# Swapping residues in an antibody against KhpA

The target was the RNA-binding protein KhpA from Bacillota, possibly a single domain of it: MEKLLIAMVEDLVDDKSAIRVTVDEPKEDGTVVYHLHVAPDDMGRVIGKQGRIAKAIRTIMRAGAVRYNQKVMVEID

The starting binder was an antibody Fv: VH: EVQLVESGGGLVQPGGSLRLSCAASGFTFKLYQDHWVRQAPGKGLEWVAATVPSFGIITYADSVKGRFTISADTSKNTAYLQMNSLRAEDTAVYYCARADLENAGYPAYWGQGTLVTVSS VL: DIQMTQSPSSLSASVGDRVTITCRASQSIDYDLAWYQQKPGKAPKLLIYSASSLESGVPSRFSGSRSGTDFTLTISSLQPEDFATYYCQQDYYLFTFGQGTKVEIK

This is the structural model for those sequences.
Amino acid sequence: MEKLLIAMVEDLVDDKSAIRVTVDEPKEDGTVVYHLHVAPDDMGRVIGKQGRIAKAIRTIMRAGAVRYNQKVMVEID
Amino acid sequence: EVQLVESGGGLVQPGGSLRLSCAASGFTFKLYQDHWVRQAPGKGLEWVAATVPSFGIITYADSVKGRFTISADTSKNTAYLQMNSLRAEDTAVYYCARADLENAGYPAYWGQGTLVTVSS
Amino acid sequence: DIQMTQSPSSLSASVGDRVTITCRASQSIDYDLAWYQQKPGKAPKLLIYSASSLESGVPSRFSGSRSGTDFTLTISSLQPEDFATYYCQQDYYLFTFGQGTKVEIK
């Protein structure tokens, strides 16, 4: 799941070397939260107008998590 | 101009198989999700399956798991739905649809559909 | 498994009427809901994404809103071309359509 998030974001950002993903301990309901960090100048590219790029990323992450029977959230910070 | 065109529908007996194709043209994004959505005559929309070809991600509705297989050939810009062990309740118009980053991951581009009839 | 329940199943209205269609999710789905319009013999057309965002080229008489697990599509002044069937669709987990709402001319 971490590798999937990184791979999607690499094609969106100017500074690939600034991409960082950290993963929280699973929540009580089993949800795993992924925290995405990018260079400040890349935040707009990852979020997109009205948040639509970030939403598309979350949709794909949720689809990828189905085979692991895992609930996922992506936070961009 | 972007376009999706379904093909491969037809008449088949129960227990039979069909392979549907969805040919895509005019799209520029490499990251996208292709969907199959069906509609039985006079009924509502039912999501069937989806794939993100770039990452080999595949998901299915429970009603088709184990019988249907979604795949893609990105070199031909084509997605497929292999339908096996067909039943009368699989009779529907089958749409392919594409979601990309411009639509917040919602399927905004649709083909015109191909009819599958499963009848004795 | 997330169920989407639309109401009403059908309605009759006149040109110029304000039309409201509701969709209720069986659990919280945040704002992960879209609205589609479908005319007979045609593919669905995306109207609203992320509960309230208007798709490009869609007339401003269409709007969407959310209150908890209840989602609303509103047509402020119904036009002749708006007679169609409308579907909600969640994408919070997999994809589920509502059963549809047919809007007919009175």
């Amino acid at each position: 799941m971490e590798k999937l998030l990184i791979a999607m974001v690499e094609d969106l950002v100017d500074d690939k070397s600034a991409i960082r993903v950290t993963v929280d301990e699973p929540k009580e309901d089993g949800t795993v939260v992924y925290h995405l960090h990018v260079a400040p100048d890349d935040m707009g590219r990852v979020i997109g107008k009205q948040g639509r790029i970030a939403k598309a990323i979350r949709t794909i992450m949720r689809a990828g998590a189905v085979r692991y029977n895992q609930k996922v959230m992506v936070e961009i910070d | 101009e972007v376009q999706l065109v379904e093909s491969g529908g037809g008449l088949v007996q129960p227990g039979g198989s069909l392979r549907l194709s969805c040919a895509a043209s005019g799209f520029t994004f490499k990251l996208y999700q292709d969907h199959w959505v069906r509609q039985a005559p006079g009924k509502g929309l039912e999501w069937v399956a989806a794939t993100v070809p770039s990452f080999g991600i595949i998901t299915y509705a429970d009603s088709v798991k184990g019988r249907f297989t979604i795949s893609a050939d990105t070199s031909k810009n084509t997605a497929y739905l292999q339908m096996n062990s067909l039943r009368a309740e699989d009779t529907a118009v089958y749409y392919c649809a594409r979601a990309d980053l411009e639509n917040a991951g919602y399927p905004a581009y649709w083909g015109q559909g191909t009819l599958v009839t499963v009848s004795s | 498994d997330i169920q989407m329940t639309q109401s009403p199943s059908s309605l009759s209205a006149s040109v110029g009427d304000r039309v409201t269609i509701t969709c209720r999710a069986s659990q919280s789905i945040d704002y992960d809901l879209a609205w589609y319009q479908q005319k007979p013999g045609k593919a669905p057309k995306l109207l609203i994404y992320s509960a309230s965002s208007l798709e490009s080229g869609v007339p401003s008489r269409f709007s969407g809103s959310r209150s908890g697990t209840d989602f609303t599509l509103t047509i402020s002044s119904l036009q002749p071309e708006d007679f169609a069937t409308y579907y909600c669709q969640q994408d919070y987990y997999l994809f589920t359509f509502g059963q549809g709402t047919k809007v007919e001319i009175k």

The site was mostly helical. A hydrophobic patch including Leu4, Met8, Ile53 and Ile60 lay beside the positively charged Arg52, Lys55 and Arg62, with Asp11 and Val66 toward the margins.

Antibody residues carry H: (heavy) or L: (light) and are numbered sequentially along each chain; unprefixed residues belong to the target. Every binding verdict and structure here was computed, not measured.

## H:G105L

H:Gly105, in CDR-H3, only grazed Ala56 and Thr59. Placed in the starting design, leucine seemed favorable to predicted binding, and this candidate became the best design so far.

H:Leu105 packed on Ala56, Thr59 and Ile60, probably filling space that glycine left empty. The backbone of H:Ala104 gained a hydrogen bond to Lys55, although L:Asp32 lost its salt bridge there.

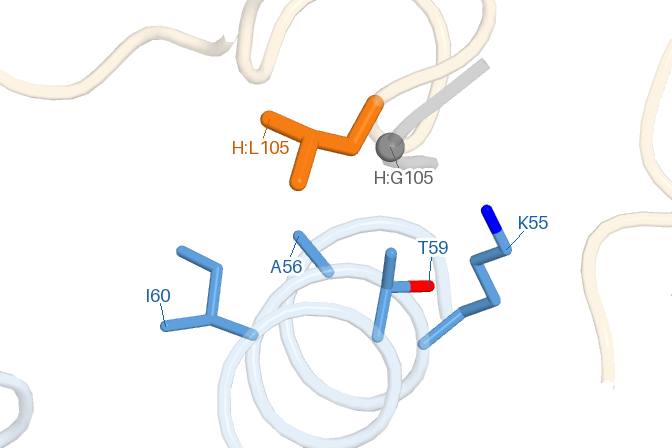
H:G105L beside Lys55, Ala56, Thr59 and Ile60, with the old side chain gray, the new one orange and target residues blue. In every panel, a dashed line is a polar contact in that particular model; the text follows the consensus of the predictions, so the two can differ.

## H:V52F/H:I57L/L:Y93K

In CDR-H2, H:Val52 touched Ile60, and H:Ile57 touched Leu4, Ala63 and Gly64. L:Tyr93, in CDR-L3, rested on Val66. The variant was predicted to bind far worse.

H:Phe52 still reached Ile60, but H:Leu57 kept only Ala63, L:Lys93 hardly met Val66, and H:Thr59 lost its packing. The larger ring may have crowded CDR-H2, though no swap could be blamed alone.

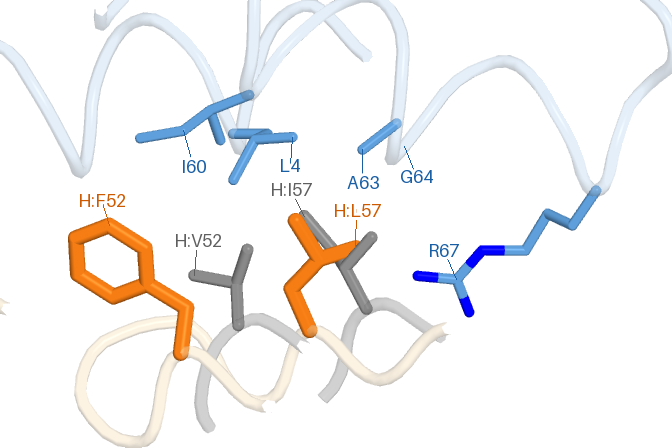
H:V52F and H:I57L near Leu4, Ile60, Ala63 and Gly64.

## L:Y92Q

L:Tyr92, in CDR-L3, lay against Arg62. With glutamine there, predicted affinity was maintained, and the tyrosine stayed.

L:Gln92 only brushed Arg62. At Lys55, L:Asp32 regained its salt bridge while H:Ala104 lost its hydrogen bond, so gains and losses may have canceled.

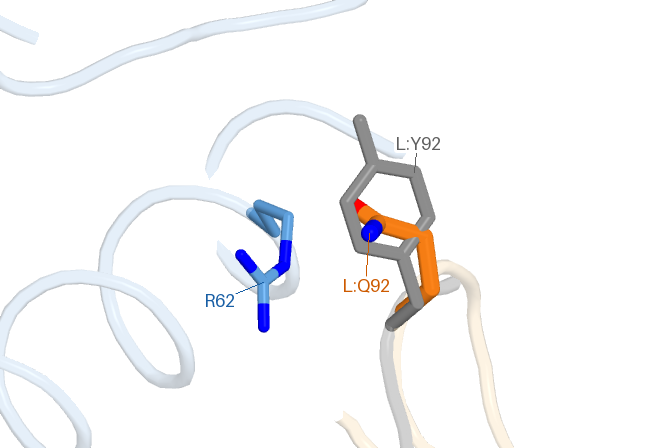
L:Y92Q beside Arg62.

## H:F55Y/H:L101F/L:F95Y

H:Phe55, in CDR-H2, covered Leu4, Ala7 and Met8. H:Leu101, in CDR-H3, touched Ile53, while L:Phe95, in CDR-L3, by then had no steady contact. Per the model, binding moved upward, and all three swaps were carried forward.

H:Tyr55 kept the old packing, added Ile60 and hydrogen-bonded to Asp11. H:Phe101 spread across Met8, Leu12, Ile53, Ala56 and Ile60, while L:Tyr95 only skimmed Thr59. Fuller coverage of the hydrophobic patch and the new hydrogen bond plausibly helped, but the credit belonged to the set.

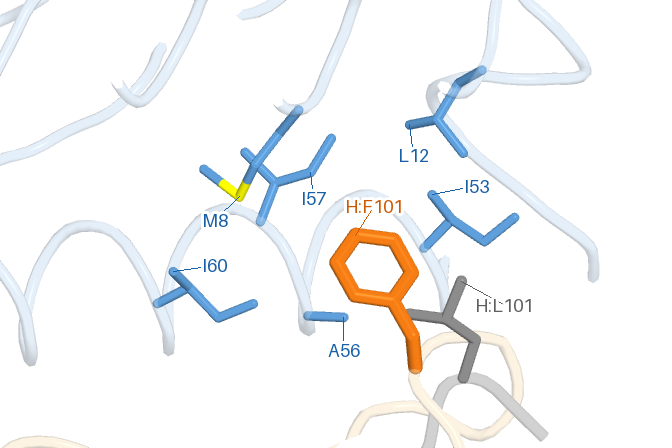
H:L101F among Met8, Leu12, Ile53, Ala56, Ile57 and Ile60.

## H:Q33Y

H:Gln33, in CDR-H1, had no steady target contact. In the prediction, the tyrosine variant underperformed the best design so far by a wide margin.

H:Tyr33 packed on Thr59 and H:Glu102 gained a salt bridge to Arg52. However, H:Phe101 lost Met8, H:Glu102 lost Ile53, and L:Tyr49 lost its hydrogen bond to Arg52. The bulky ring may have disturbed a close fit.

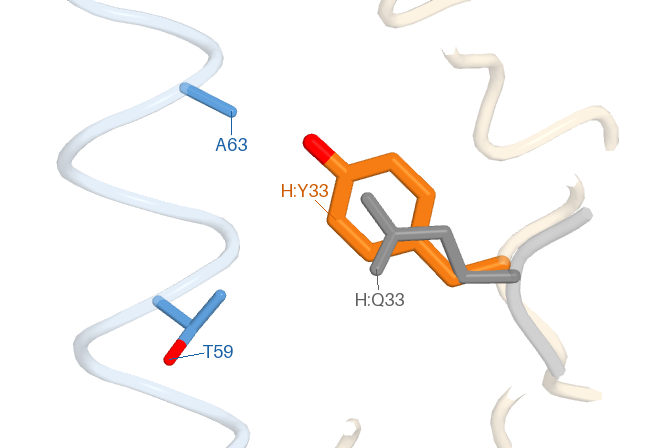
H:Q33Y near Thr59 and Ala63.

## H:L105F/H:Y106V/L:Y93D

H:Leu105 sat on Ala56, Thr59 and Ile60, H:Tyr106 on Lys55, and L:Tyr93 on Val66. Together, these swaps seemed unfavorable to predicted binding.

H:Phe105 kept the same partners, but H:Val106 scarcely reached Lys55 and L:Asp93 let go of Val66. H:Tyr55 also lost its hydrogen bond to Asp11. Any of these losses could have contributed.

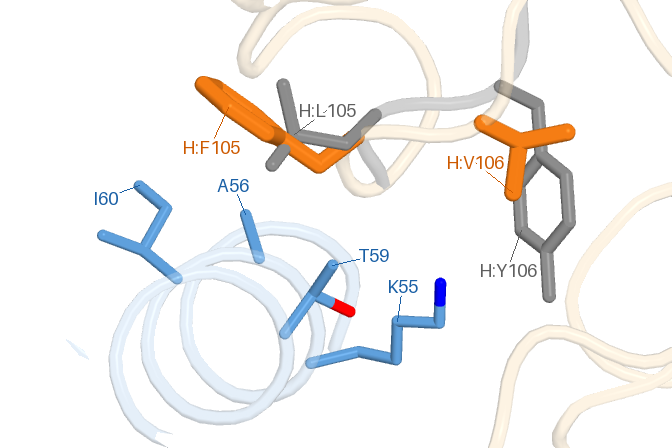
H:L105F and H:Y106V beside Lys55, Ala56, Thr59 and Ile60.

## H:I57V

H:Ile57 packed on Leu4, Ala63 and Gly64. The valine variant was expected to bind about equally and was not kept.

H:Val57 held Leu4 and Ala63 and traded Gly64 for Ile60. A slightly smaller side chain, branched in the same way, apparently did the same job.

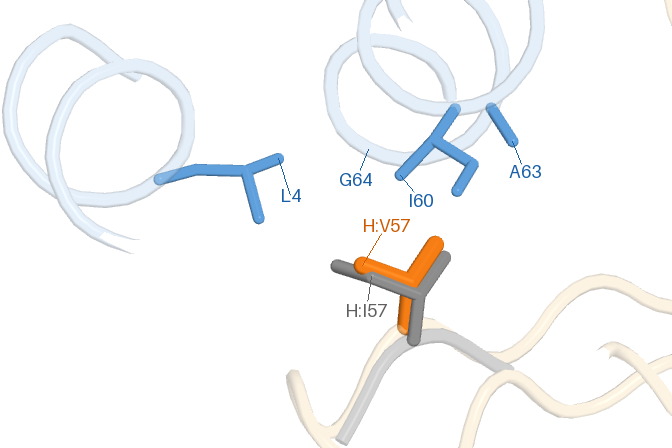
H:I57V near Leu4, Ile60, Ala63 and Gly64.

## H:L31I/H:P53A/H:N103D

H:Leu31, in CDR-H1, grazed Asp11 and Leu12, and H:Asn103, in CDR-H3, grazed Arg52. H:Pro53, in CDR-H2, had no steady contact. Computed affinity held level, and the swaps were set aside.

All three positions stayed peripheral, which probably explained the tolerance. H:Asp103 formed no salt bridge with Arg52 despite its charge.

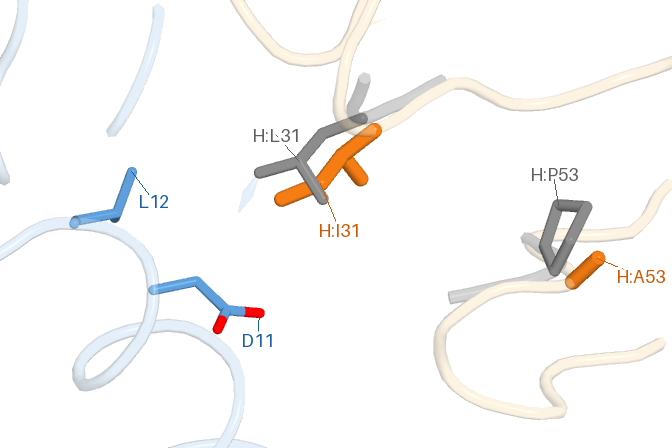
H:L31I and H:P53A, with target Asp11 and Leu12.

## L:Y93W

L:Tyr93 rested on Val66. Per the model, tryptophan moved binding neither up nor down, so tyrosine remained.

L:Trp93 also packed on Val66, and H:Thr59 regained contact there. The larger ring found no new partner, suggesting little use for extra bulk at this edge.

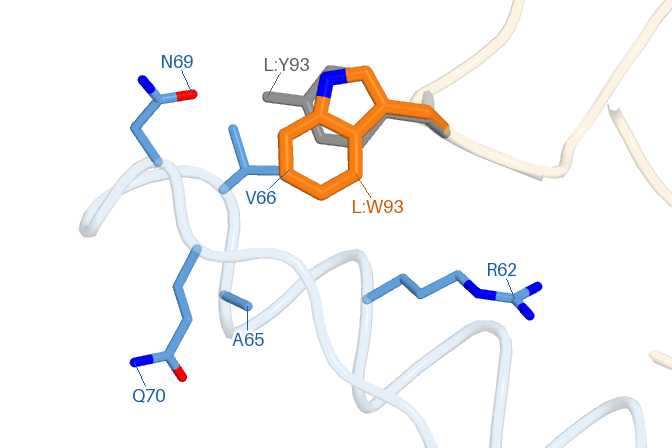
L:Y93W near Arg62, Ala65, Val66, Asn69 and Gln70.

## H:V52A

H:Val52 packed on Ile60. The alanine variant's predicted binding paralleled the best design so far, which stayed in place.

H:Ala52 hardly reached Ile60, and H:Phe101 lost Met8, Leu12 and Ala56. CDR-H1 may have compensated: H:Phe29 met Asp11 and Leu12, and H:Lys30 formed a salt bridge with Asp11.

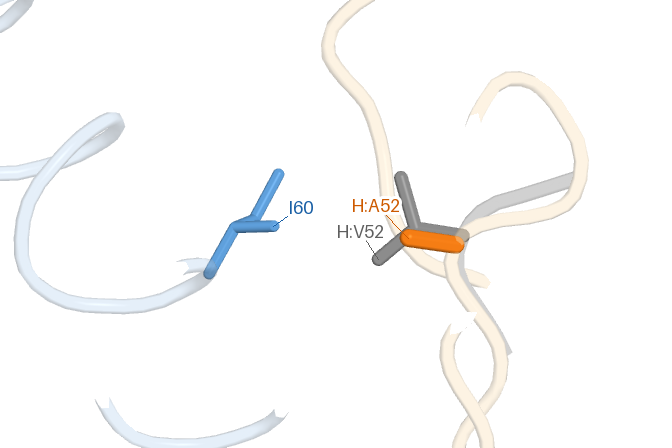
H:V52A beside Ile60.

## H:Y55W

H:Tyr55 covered Leu4, Ala7, Met8 and Ile60 and hydrogen-bonded to Asp11. Tryptophan seemed inconsequential for predicted binding and was not adopted.

H:Trp55 preserved all those contacts, though H:Phe101 lost Met8. Like tyrosine, tryptophan combines a ring with a hydrogen-bond donor, which likely suited this hydrophobic surface with its acidic rim.

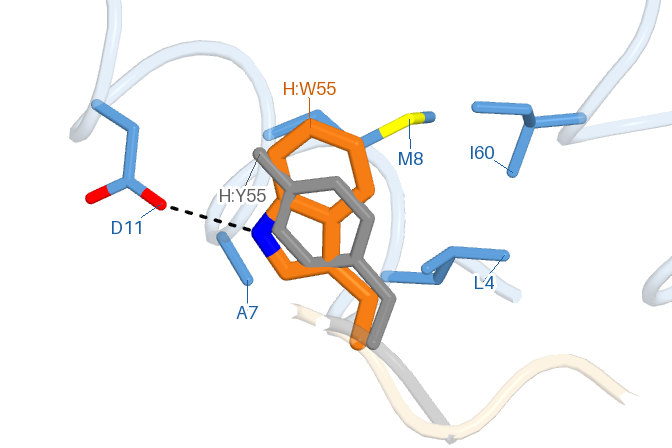
H:Y55W against Leu4, Ala7, Met8, Asp11 and Ile60.

## H:Y55R/H:F101L/L:Y92L

H:Tyr55 and H:Phe101 covered the hydrophobic patch, while L:Tyr92 packed on Arg62 and hydrogen-bonded to it through the backbone. This candidate was predicted to bind far worse.

No reliable bound structure emerged, so its contacts were unknown. Earlier designs had accommodated H:Leu101 and the loss of the L:Tyr92 ring, making a charged arginine on the patch a suspect, though an unproven one.

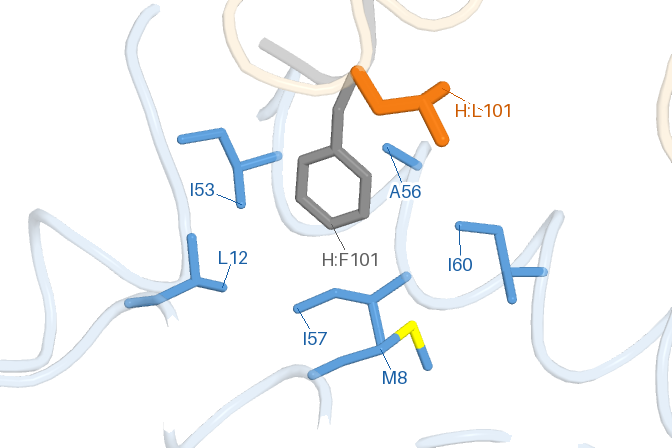
H:F101L laid onto the earlier design's pose, near Met8, Leu12, Ile53, Ala56 and Ile60.

## H:Y55I

This swap alone replaced H:Tyr55, with its packing on the patch and its hydrogen bond to Asp11. Predicted affinity decreased relative to the best design so far.

H:Ile55 still touched Leu4, Ala7 and Met8, but lost Ile60 and the hydrogen bond. Given the tryptophan result, this position probably needed an aromatic ring, a donor or both.

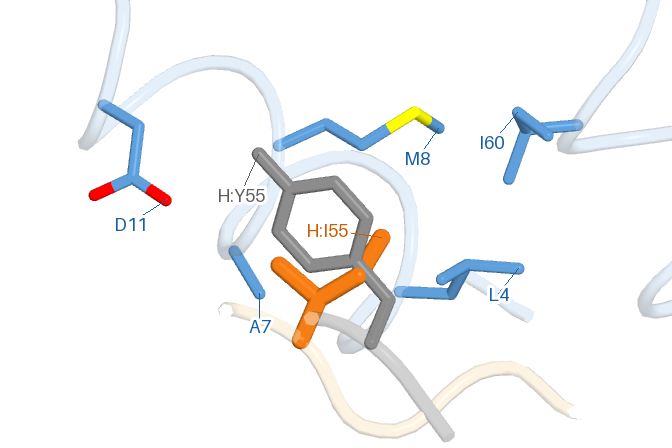
H:Y55I near Leu4, Ala7, Met8, Asp11 and Ile60.

## L:Y49R/L:L94R/L:Y95K

The framework residue L:Tyr49 hydrogen-bonded to Arg52. In CDR-L3, L:Leu94 packed on Val66 and L:Tyr95 skimmed Thr59. Per the model, binding moved downward.

L:Arg49 made no steady contact, and L:Arg94 and L:Lys95 only brushed the target. Beyond the lost contacts, the added positive charges may have been repelled by Arg52, Lys55 and Arg62.

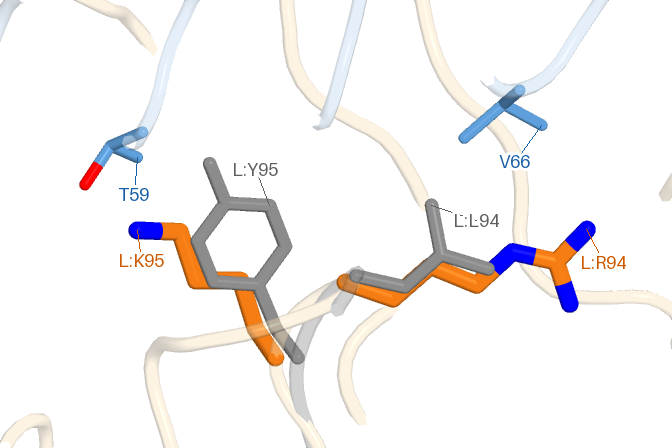
L:L94R and L:Y95K near Thr59 and Val66.

## H:I57E/H:L105D/H:Y106D

H:Ile57 and H:Leu105 packed on the largely nonpolar surface around Ile60 and Ala63, and H:Tyr106 lay against Lys55. The variant's predicted binding fell far short of the best design so far.

The model could not place this binder with confidence. Carboxylates are costly to bury, and that probably outweighed any attraction to the target's basic residues.

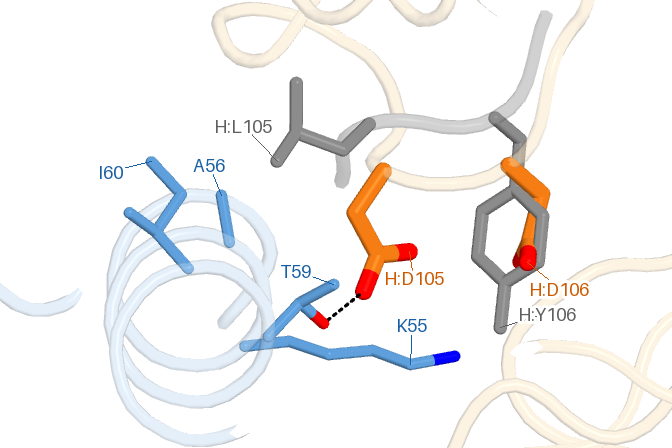
H:L105D and H:Y106D near Lys55, Ala56, Thr59 and Ile60.

## H:L31M/L:D91E/L:Y93D

H:Leu31 grazed Asp11 and Leu12. In CDR-L3, L:Asp91 formed a salt bridge with Lys55 and L:Tyr93 rested on Val66. The swaps seemed to make little difference to predicted binding and were not kept.

L:Glu91 preserved the salt bridge, and H:Met31 packed on Asp11 and Leu12. L:Asp93 again lost Val66, so that contact was apparently either dispensable or offset here.

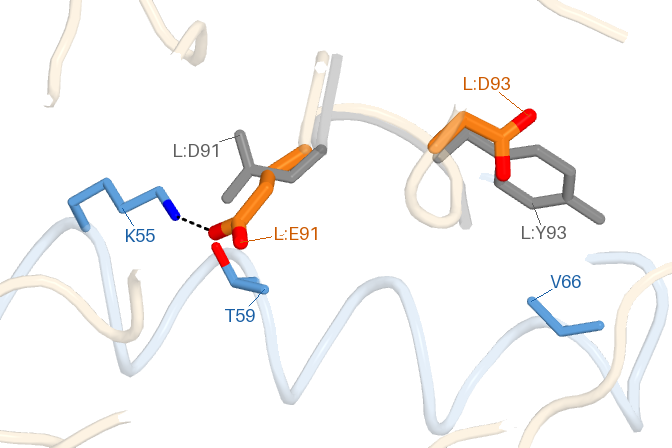
L:D91E and L:Y93D near Lys55, Thr59 and Val66.

## H:I57F/H:A104E/L:L94I

H:Ile57 touched Leu4, Ala63 and Gly64, and L:Leu94 touched Val66. H:Ala104 packed on Arg52 and hydrogen-bonded to Lys55 through its backbone. The variant was expected to bind far worse.

H:Phe57 traded Leu4 for Ile60, while H:Phe101 lost Leu12 and Ile60. H:Glu104 packed on Arg52 and Lys55 but made no salt bridge and lost the hydrogen bond. L:Ile94 kept Val66. Crowding by the larger heavy-chain residues was a plausible cause, though neither was tested alone.

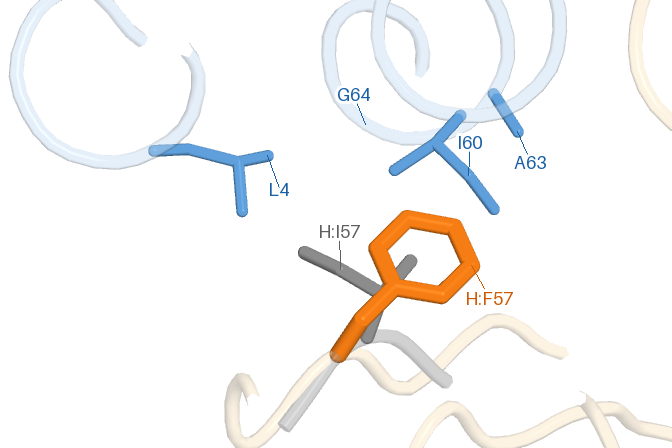
H:I57F near Leu4, Ile60, Ala63 and Gly64.

## The final design

The best design overall carried H:F55Y/H:L101F/H:G105L/L:F95Y. It was predicted to bind better than the start, with a confidently modelled interface.

Its sequence was: VH: EVQLVESGGGLVQPGGSLRLSCAASGFTFKLYQDHWVRQAPGKGLEWVAATVPSYGIITYADSVKGRFTISADTSKNTAYLQMNSLRAEDTAVYYCARADFENALYPAYWGQGTLVTVSS VL: DIQMTQSPSSLSASVGDRVTITCRASQSIDYDLAWYQQKPGKAPKLLIYSASSLESGVPSRFSGSRSGTDFTLTISSLQPEDFATYYCQQDYYLYTFGQGTKVEIK

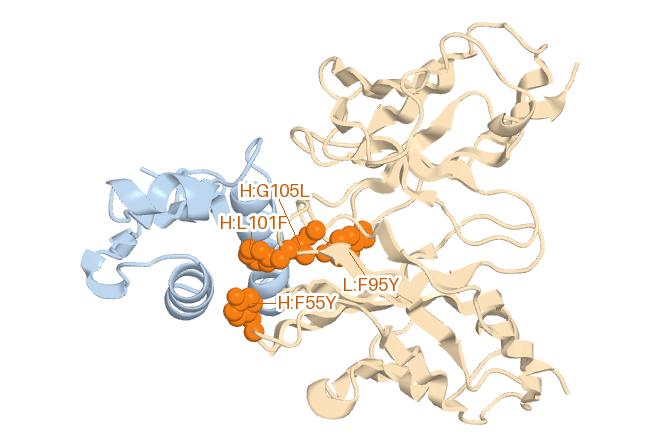
The final complex, with the target pale blue, the binder pale orange and side chains that differ from the start as orange spheres.

## What this target wants

The predictions favored thorough coverage of the hydrophobic patch around Met8 and Ile60. H:Leu105, which improved predicted binding on its own, packed on Ala56, Thr59 and Ile60, and H:Phe101 spanned the patch as part of a favorable trio. Position H:55 suited tyrosine or tryptophan, rings that could also hydrogen-bond to Asp11, and H:57 suited isoleucine or valine.

At the basic rim, the favored design paired L:Asp91 with Lys55 and L:Asp32 with Arg62, and glutamate appeared to serve at L:91 too. Positions H:31, L:92 and L:93 were more forgiving.

The predictions argued against tyrosine at H:33 and isoleucine at H:55. Less certainly, because those swaps came in groups, they disfavored charges on the hydrophobic patch, extra positive charge on the light chain, and bulkier side chains at H:52, H:57 and H:104.